# Shaping a minibinder against a Chloropicon DUF866 protein

Our starting design was a 79-residue minibinder that sat with its second and third helices against an acidic patch of strands and loops. Its target was a DUF866 domain-containing protein from Chloropicon, possibly just one domain of it.

Target: MVVYLLKVRCELENVTTFKPPKGMCYCLDLQQSDGDEVREKVVVDPGELVPMKGGRGEANLTLTFGSKKEASVSFLDGLKGEAAARPYMEEDNGQFVTFAAFECRNCVPTKWHQLSELSCESTEGKKFDEVDLSEDDWCDYDDENDLSVSISNLESTFEVHRGK

Starting binder: QFLTPEEAYEKLKEEMLELFREGRLDEFNPPKEMYKVIKEFEKELGDKLPEEKKKLRKLQRKLFREYKKLKKEYEERKQ

Predicted structure:
Amino acid sequence: MVVYLLKVRCELENVTTFKPPKGMCYCLDLQQSDGDEVREKVVVDPGELVPMKGGRGEANLTLTFGSKKEASVSFLDGLKGEAAARPYMEEDNGQFVTFAAFECRNCVPTKWHQLSELSCESTEGKKFDEVDLSEDDWCDYDDENDLSVSISNLESTFEVHRGK
Amino acid sequence: QFLTPEEAYEKLKEEMLELFREGRLDEFNPPKEMYKVIKEFEKELGDKLPEEKKKLRKLQRKLFREYKKLKKEYEERKQ
Repeated sequence: MVVYLLKVRCELENVTTFKPPKGMCYCLDLQQSDGDEVREKVVVDPGELVPMKGGRGEANLTLTFGSKKEASVSFLDGLKGEAAARPYMEEDNGQFVTFAAFECRNCVPTKWHQLSELSCESTEGKKFDEVDLSEDDWCDYDDENDLSVSISNLESTFEVHRGK
Repeated sequence: QFLTPEEAYEKLKEEMLELFREGRLDEFNPPKEMYKVIKEFEKELGDKLPEEKKKLRKLQRKLFREYKKLKKEYEERKQ
């Protein structure tokens, strides 16, 4: 099993925090570890548990590629240091931050599709819960504080984590 | 009675370009201007036509992207 970190970089304007809502599903492309098959737009639900074959416990998702070898994906929390998933903060502007972590067996995540709405908070404390980043940017207006807010140039990538 | 999302977008884009030509692009605030349009839609229609409101949100982001490109050119000219 291999742990993958979903790393995110963006540019914030008048936004203090930016994060996935609790329980958000992740839409991923998964590549076969020992072959060339790709399964696109696979939804991983952190709240769903399915049994793995061979008494290996549970995962959030299992699937079988054409080789019929079982692959699995489990959402991880509680990692430490740079591997710890956390909200993207104003001080992180332009830097990659760990947004989520996954333990994968027999598959490799290669792409995150930003199809779920996310959350952020303005520098004046206004919360926005319908943050649509499917086109890698978003903006809105905090009318109580006469403040424009934005998230721009969203990039994401997967990085192998060598520790737990 | 009120503009379609596309007509509202085009009107704001024309205003933005005029301010740019007048050397006043700093006075234009795309998220705020489109927010005002969205609020007018909500006042007149409430929760009717949710697809039009969604379209306005997409056009807000589009206008903002165009502004950022124009703002970069605008700042380069001032140097």

The binder's Asn29, in a loop, hydrogen-bonded to target Ser148. From helix 2, Pro31, Lys32 and Tyr35 reached target Cys139, Tyr141, Asp143 and Asp146. Helix 3 laid Gln60 and Phe64 against target Cys139, while Arg57, Arg61 and Arg65 met acidic side chains.

Every structure and binding outcome here was computed, not measured. Each candidate was made by editing the best binder so far, the template, and compared with it.

## 1. Arg65Glu

The first edit, Arg65Glu, was predicted to roughly match the template. Arginine had formed salt bridges with target Glu135 and Asp137; glutamate still packed on Asp137, despite their like charges. Those bridges were apparently dispensable, but the template stayed.

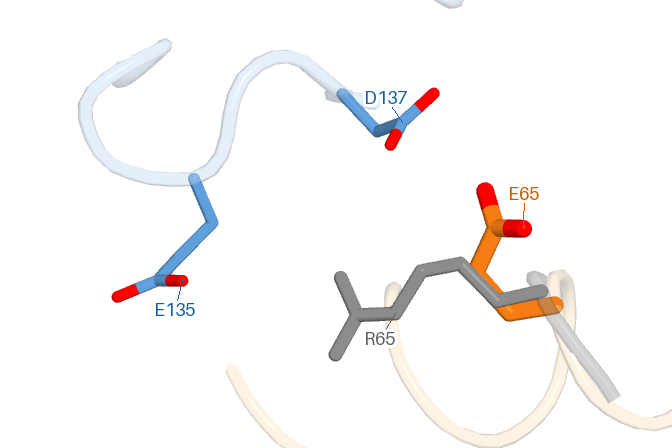
Arg65Glu beside target Glu135 and Asp137, with the old side chain gray, the new one orange and target residues blue. Throughout, dashed lines are the polar contacts of just the one model drawn; the text follows the consensus of the predictions, so the two can differ.

## 2. Tyr35Arg

The predicted affinity conferred by Tyr35Arg trailed the template's by far. Tyrosine had packed on target Tyr141 and Asp143 and hydrogen-bonded to the latter. Arginine kept the Tyr141 contact and paired with target Asp140, but left Asp143 and approached the positive target Lys126. A salt bridge seemed a poor substitute for the ring and its hydroxyl.

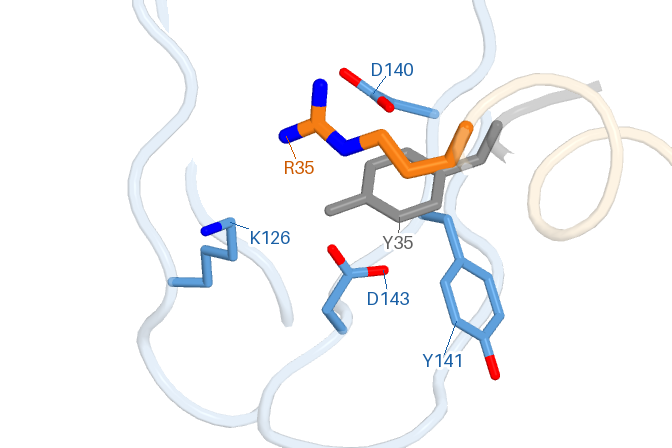
Tyr35Arg with target Lys126, Asp140, Tyr141 and Asp143.

## 3. Lys32His and Arg57Tyr

The Lys32His, Arg57Tyr form was expected to grip about as tightly as the template. Histidine kept the packing on target Tyr141 but lost lysine's bridge to Asp146, and tyrosine only grazed arginine's former partner, target Asp140. Binder Arg61 took over Asp140, perhaps compensating. Neither edit was kept.

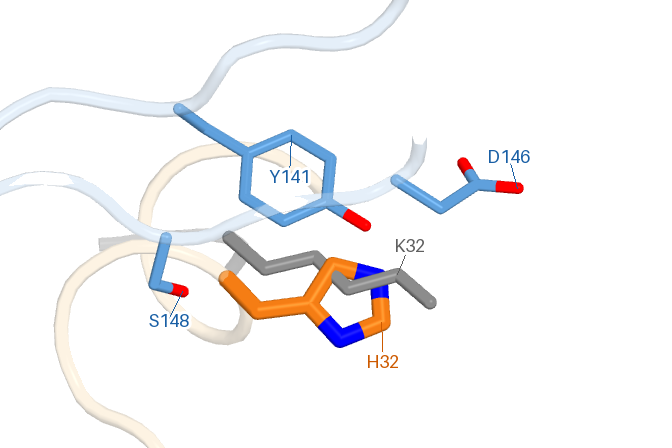
Lys32His with target Tyr141, Asp146 and Ser148.

## 4. Phe2Leu and Asn29Asp

Against the target, Phe2Leu with Asn29Asp made for a better predicted binder. Loop position 2 had no lasting target contact either way, and Asp29 retained asparagine's hydrogen bond to target Ser148. A carboxylate can be a stronger acceptor, but the contacts did not explain the gain or assign it to either edit. Both entered the template.

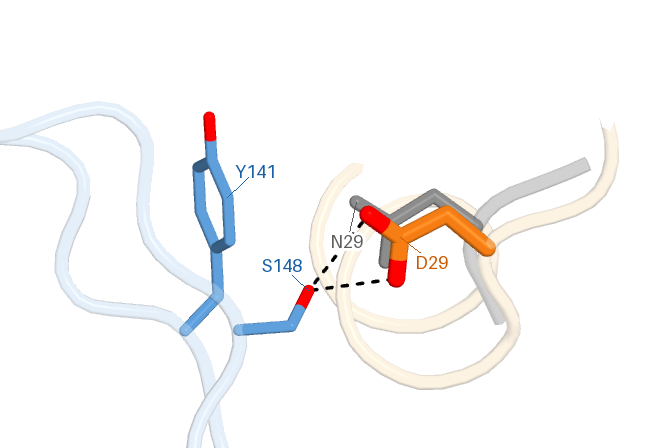
Asn29Asp with target Tyr141 and Ser148.

## 5. Lys32Tyr and Tyr35Arg

Next came Lys32Tyr with Tyr35Arg, a pair predicted to underperform the template. Both new residues packed on target Tyr141, and Arg35 replaced tyrosine's hydrogen bond to Asp143 with a salt bridge. Position 32 lost its bridge to target Asp146. Moving the aromatic ring one helical turn apparently did not recreate the original fit.

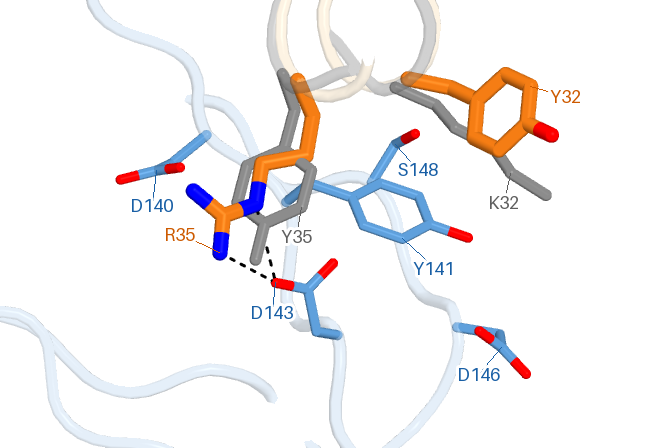
Lys32Tyr and Tyr35Arg near target Tyr141, Asp143 and Asp146.

## 6. Tyr35Arg and Arg65Asp

With Tyr35Arg and Arg65Asp, computed affinity fell far below the template's. The old residues had rested on target Tyr141, Asp143 and Asp137, but this candidate had no reliable placement from which to read new contacts. Tyr35Arg had been costly alone, making it the likelier cause.

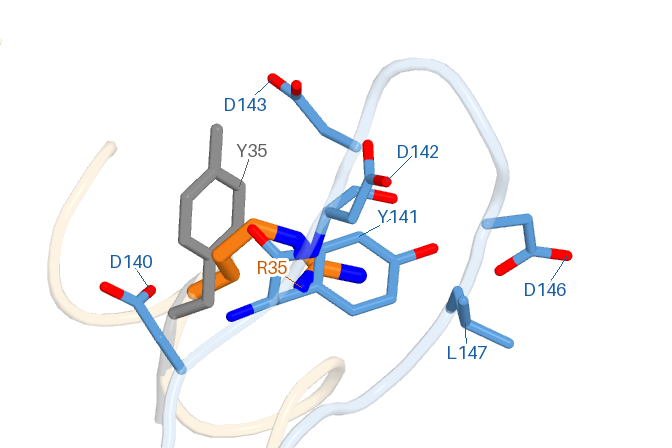
Tyr35Arg laid onto the template's pose, near target Tyr141 and Asp143.

## 7. Tyr35Glu and Arg57Lys

The Tyr35Glu, Arg57Lys form was predicted to grip far less tightly. Again, the binding position was uncertain. Arg57 had only brushed target Asp140 in this template, whereas replacing Tyr35 removed a ring from target Tyr141 and risked repulsion from Asp143. That suggested the glutamate was responsible, without proving it.

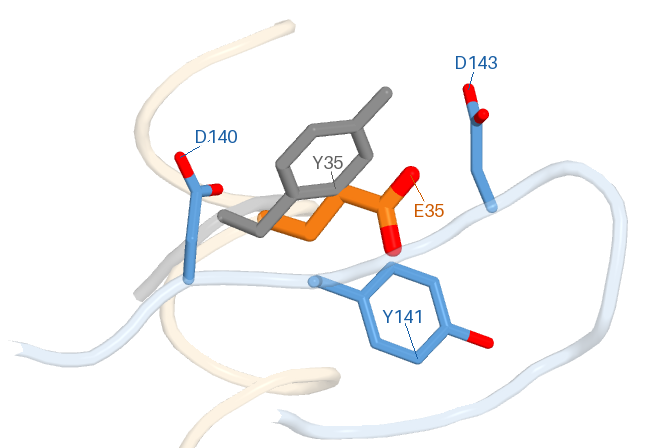
Tyr35Glu laid onto the template's pose, near target Asp140, Tyr141 and Asp143.

## 8. Pro31Phe and Tyr35Leu

Pro31Phe with Tyr35Leu made for a far worse binder in the model. No trustworthy arrangement emerged. Phenylalanine may have crowded proline's spot on target Cys139 and Ser148, and leucine could not supply tyrosine's hydrogen bond to Asp143. Their effects could not be separated.

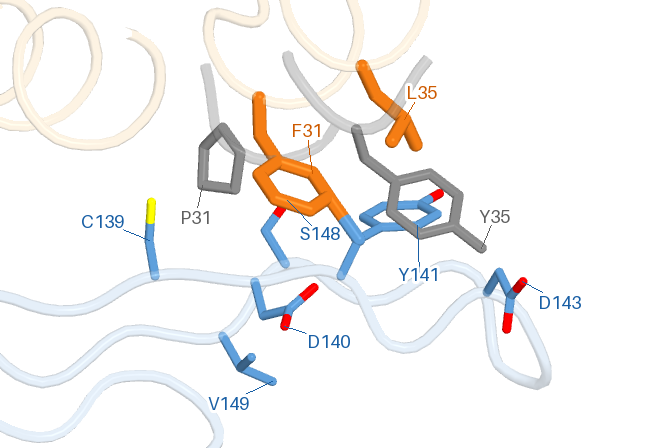
Pro31Phe and Tyr35Leu near target Cys139, Tyr141, Asp143 and Ser148.

## 9. Arg61Lys

The edit Arg61Lys stood about level with the template in predicted binding. Lysine kept the salt bridge to target Asp132 and added a bond to its backbone, while giving up packing on Asp137 and Trp138. Either positive side chain seemed to suit this acidic region, and arginine stayed.

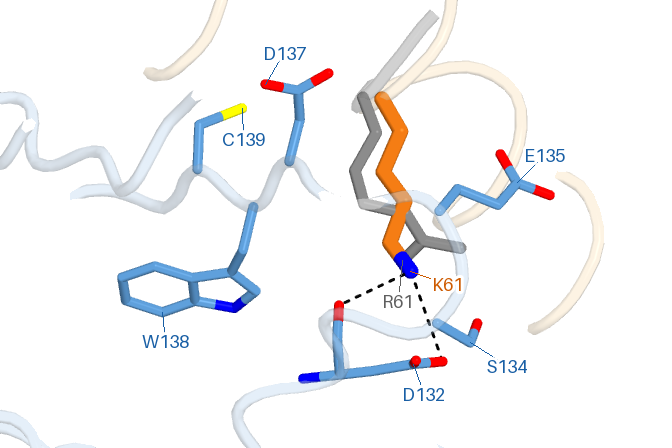
Arg61Lys with target Asp132, Asp137 and Trp138.

## 10. Arg65Asn

The expected affinity conferred by Arg65Asn roughly equalled the template's. Where arginine had packed on target Asp137, the shorter asparagine hardly reached it. As with glutamate, this suggested a tolerant position. The template was unchanged.

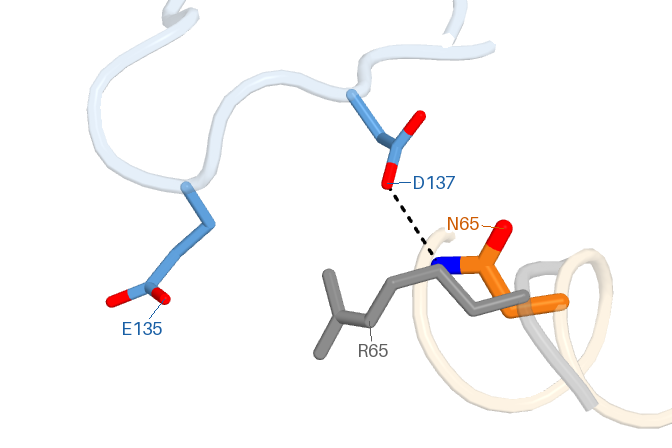
Arg65Asn with target Glu135 and Asp137.

## 11. Asp29Tyr and Pro31Tyr

The Asp29Tyr, Pro31Tyr form gripped far less tightly in the prediction. Tyr31 packed on target Cys139 and Ser148, as proline had, but Tyr29 lost the Ser148 hydrogen bond and found no steady partner. Either that loss or the added bulk could have hurt.

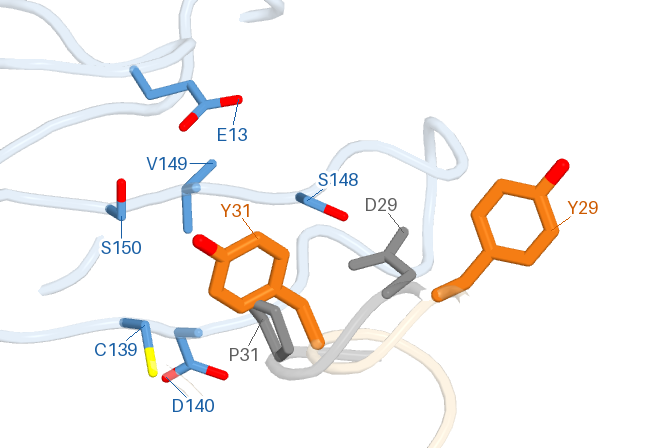
Asp29Tyr and Pro31Tyr near target Cys139 and Ser148.

## 12. Tyr35Phe and Phe64Thr

Against the target, Tyr35Phe with Phe64Thr made for a far worse predicted binder. Phe35 preserved the packing but lacked the hydroxyl that bonded to target Asp143. Thr64 still touched target Cys139 but no longer reached Ser150. Binder Asp29 also lost its hydrogen bond, so the loosening may have spread across the interface.

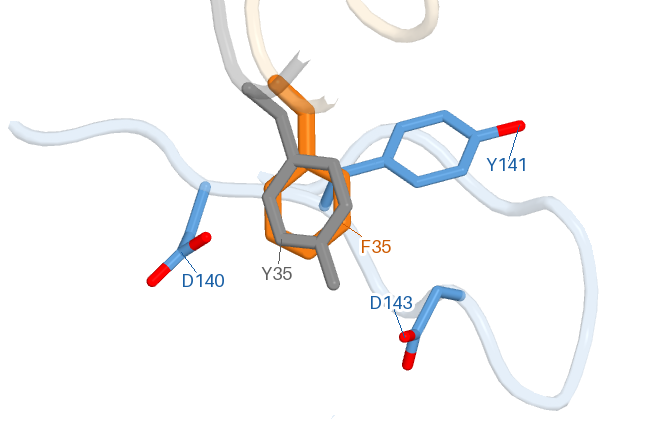
Tyr35Phe with target Asp140, Tyr141 and Asp143.

## 13. Pro31Asn

The single edit Pro31Asn was predicted to outperform the template. Proline had simply packed on target Cys139 and Ser148. Asparagine packed along target Cys139, Asp140 and Tyr141, and hydrogen-bonded to Ser148 and the backbones of Asp140 and Val149. Its compact amide, both donor and acceptor, probably satisfied strand groups that proline could not. This candidate became the template.

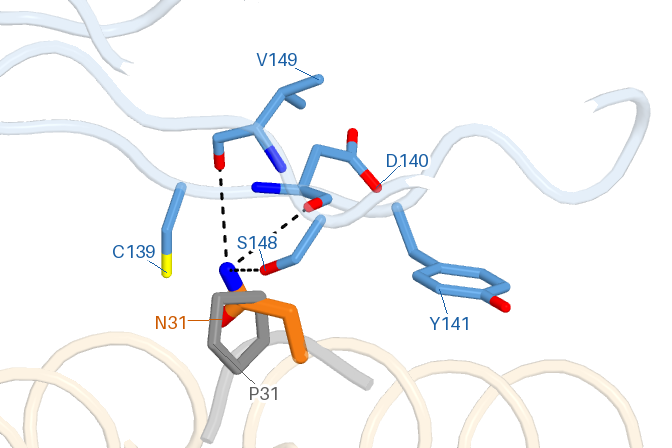
Pro31Asn with target Cys139, Asp140, Tyr141, Ser148 and Val149.

## 14. Phe64Trp

The computed affinity conferred by Phe64Trp was about equal to the template's. The larger ring kept target Cys139 and Ser150 and extended to Asp137, Trp138 and Ser152. However, binder Asn31 lost its bond to target Val149, and binder Lys68 its bond to target Ser152. The changes may have cancelled, and phenylalanine stayed.

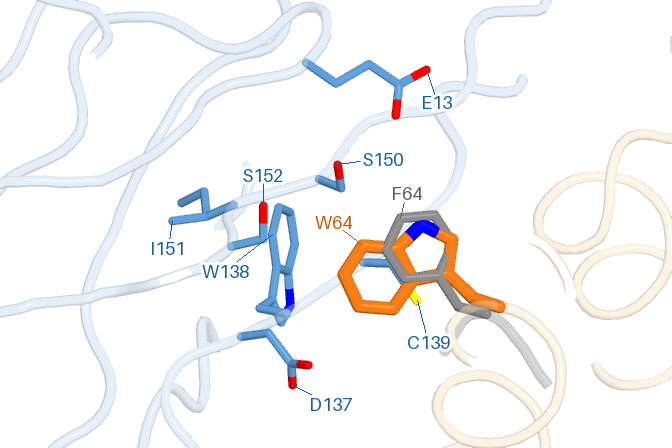
Phe64Trp with target Asp137, Trp138, Cys139, Ser150 and Ser152.

## 15. Asp26Glu and Phe64Trp

The Asp26Glu, Phe64Trp form was expected to grip about as tightly as the template. Loop position 26 made no steady target contact before or after. Tryptophan again added packing on target Asp137 and Trp138, while binder Lys68 again released target Ser152. Neither edit was adopted.

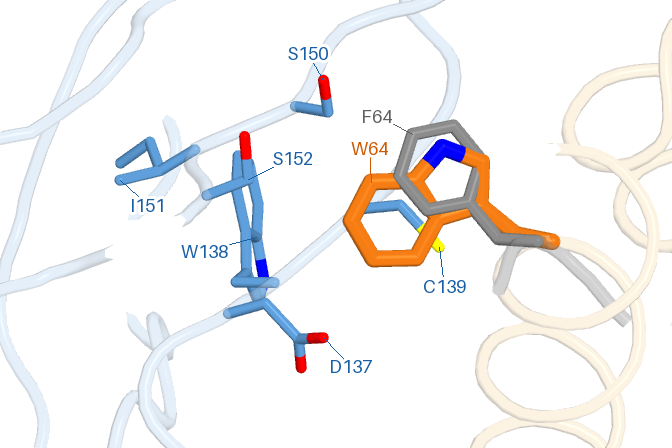
Phe64Trp with target Asp137, Trp138, Cys139 and Ser150.

## 16. Arg61Ile and Arg65Tyr

Arg61Ile with Arg65Tyr made for a far worse modelled binder. Both arginines had formed salt bridges with target Asp137, and Arg61 had also bonded to its backbone. Isoleucine scarcely touched the target, and tyrosine made no lasting contact. Earlier tolerance at position 65 pointed toward Arg61Ile, though losing both charges together may have mattered.

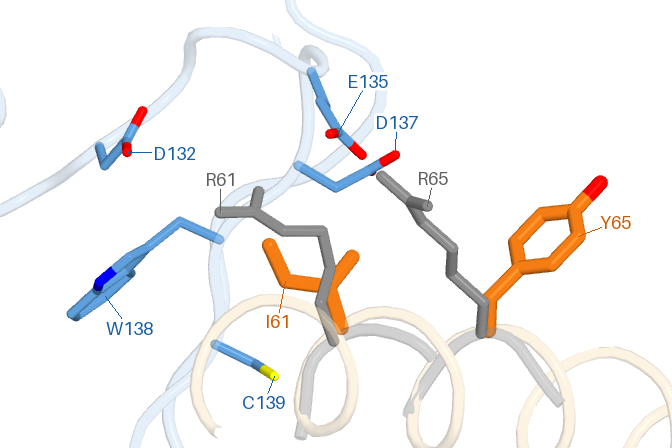
Arg61Ile and Arg65Tyr near target Glu135 and Asp137.

## What this target wanted

The best design was candidate 13, carrying Phe2Leu, Asn29Asp and Pro31Asn. It was predicted to bind far better than the start, with a confidently modelled interface.

Final binder: QLLTPEEAYEKLKEEMLELFREGRLDEFDPNKEMYKVIKEFEKELGDKLPEEKKKLRKLQRKLFREYKKLKKEYEERKQ

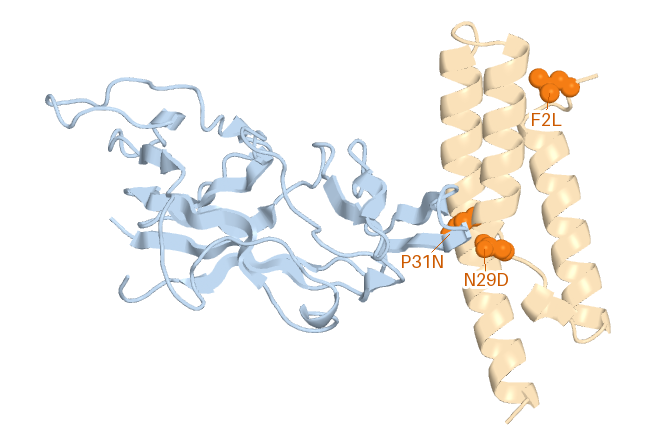
The final complex, with the target pale blue, the binder pale orange and side chains differing from the start as orange spheres.

The predictions favored a compact, hydrogen-bonding asparagine at binder position 31, against the target's strands, and an acceptor at 29 for target Ser148. They favored tyrosine at 35, packed on target Tyr141 and bonded to Asp143; every candidate replacing it did worse, though only arginine was tested alone.

On helix 3, they supported an aromatic ring at 64 over target Cys139 and Ser150, with no advantage for tryptophan, and a positive side chain at 61. Positions 32, 57 and 65 appeared more forgiving. On this computed evidence, the things to avoid were replacing Tyr35 and, less certainly because those edits came in pairs, placing bulky rings at 29 and 31, shrinking position 64, or removing the charges at 61 and 65 together.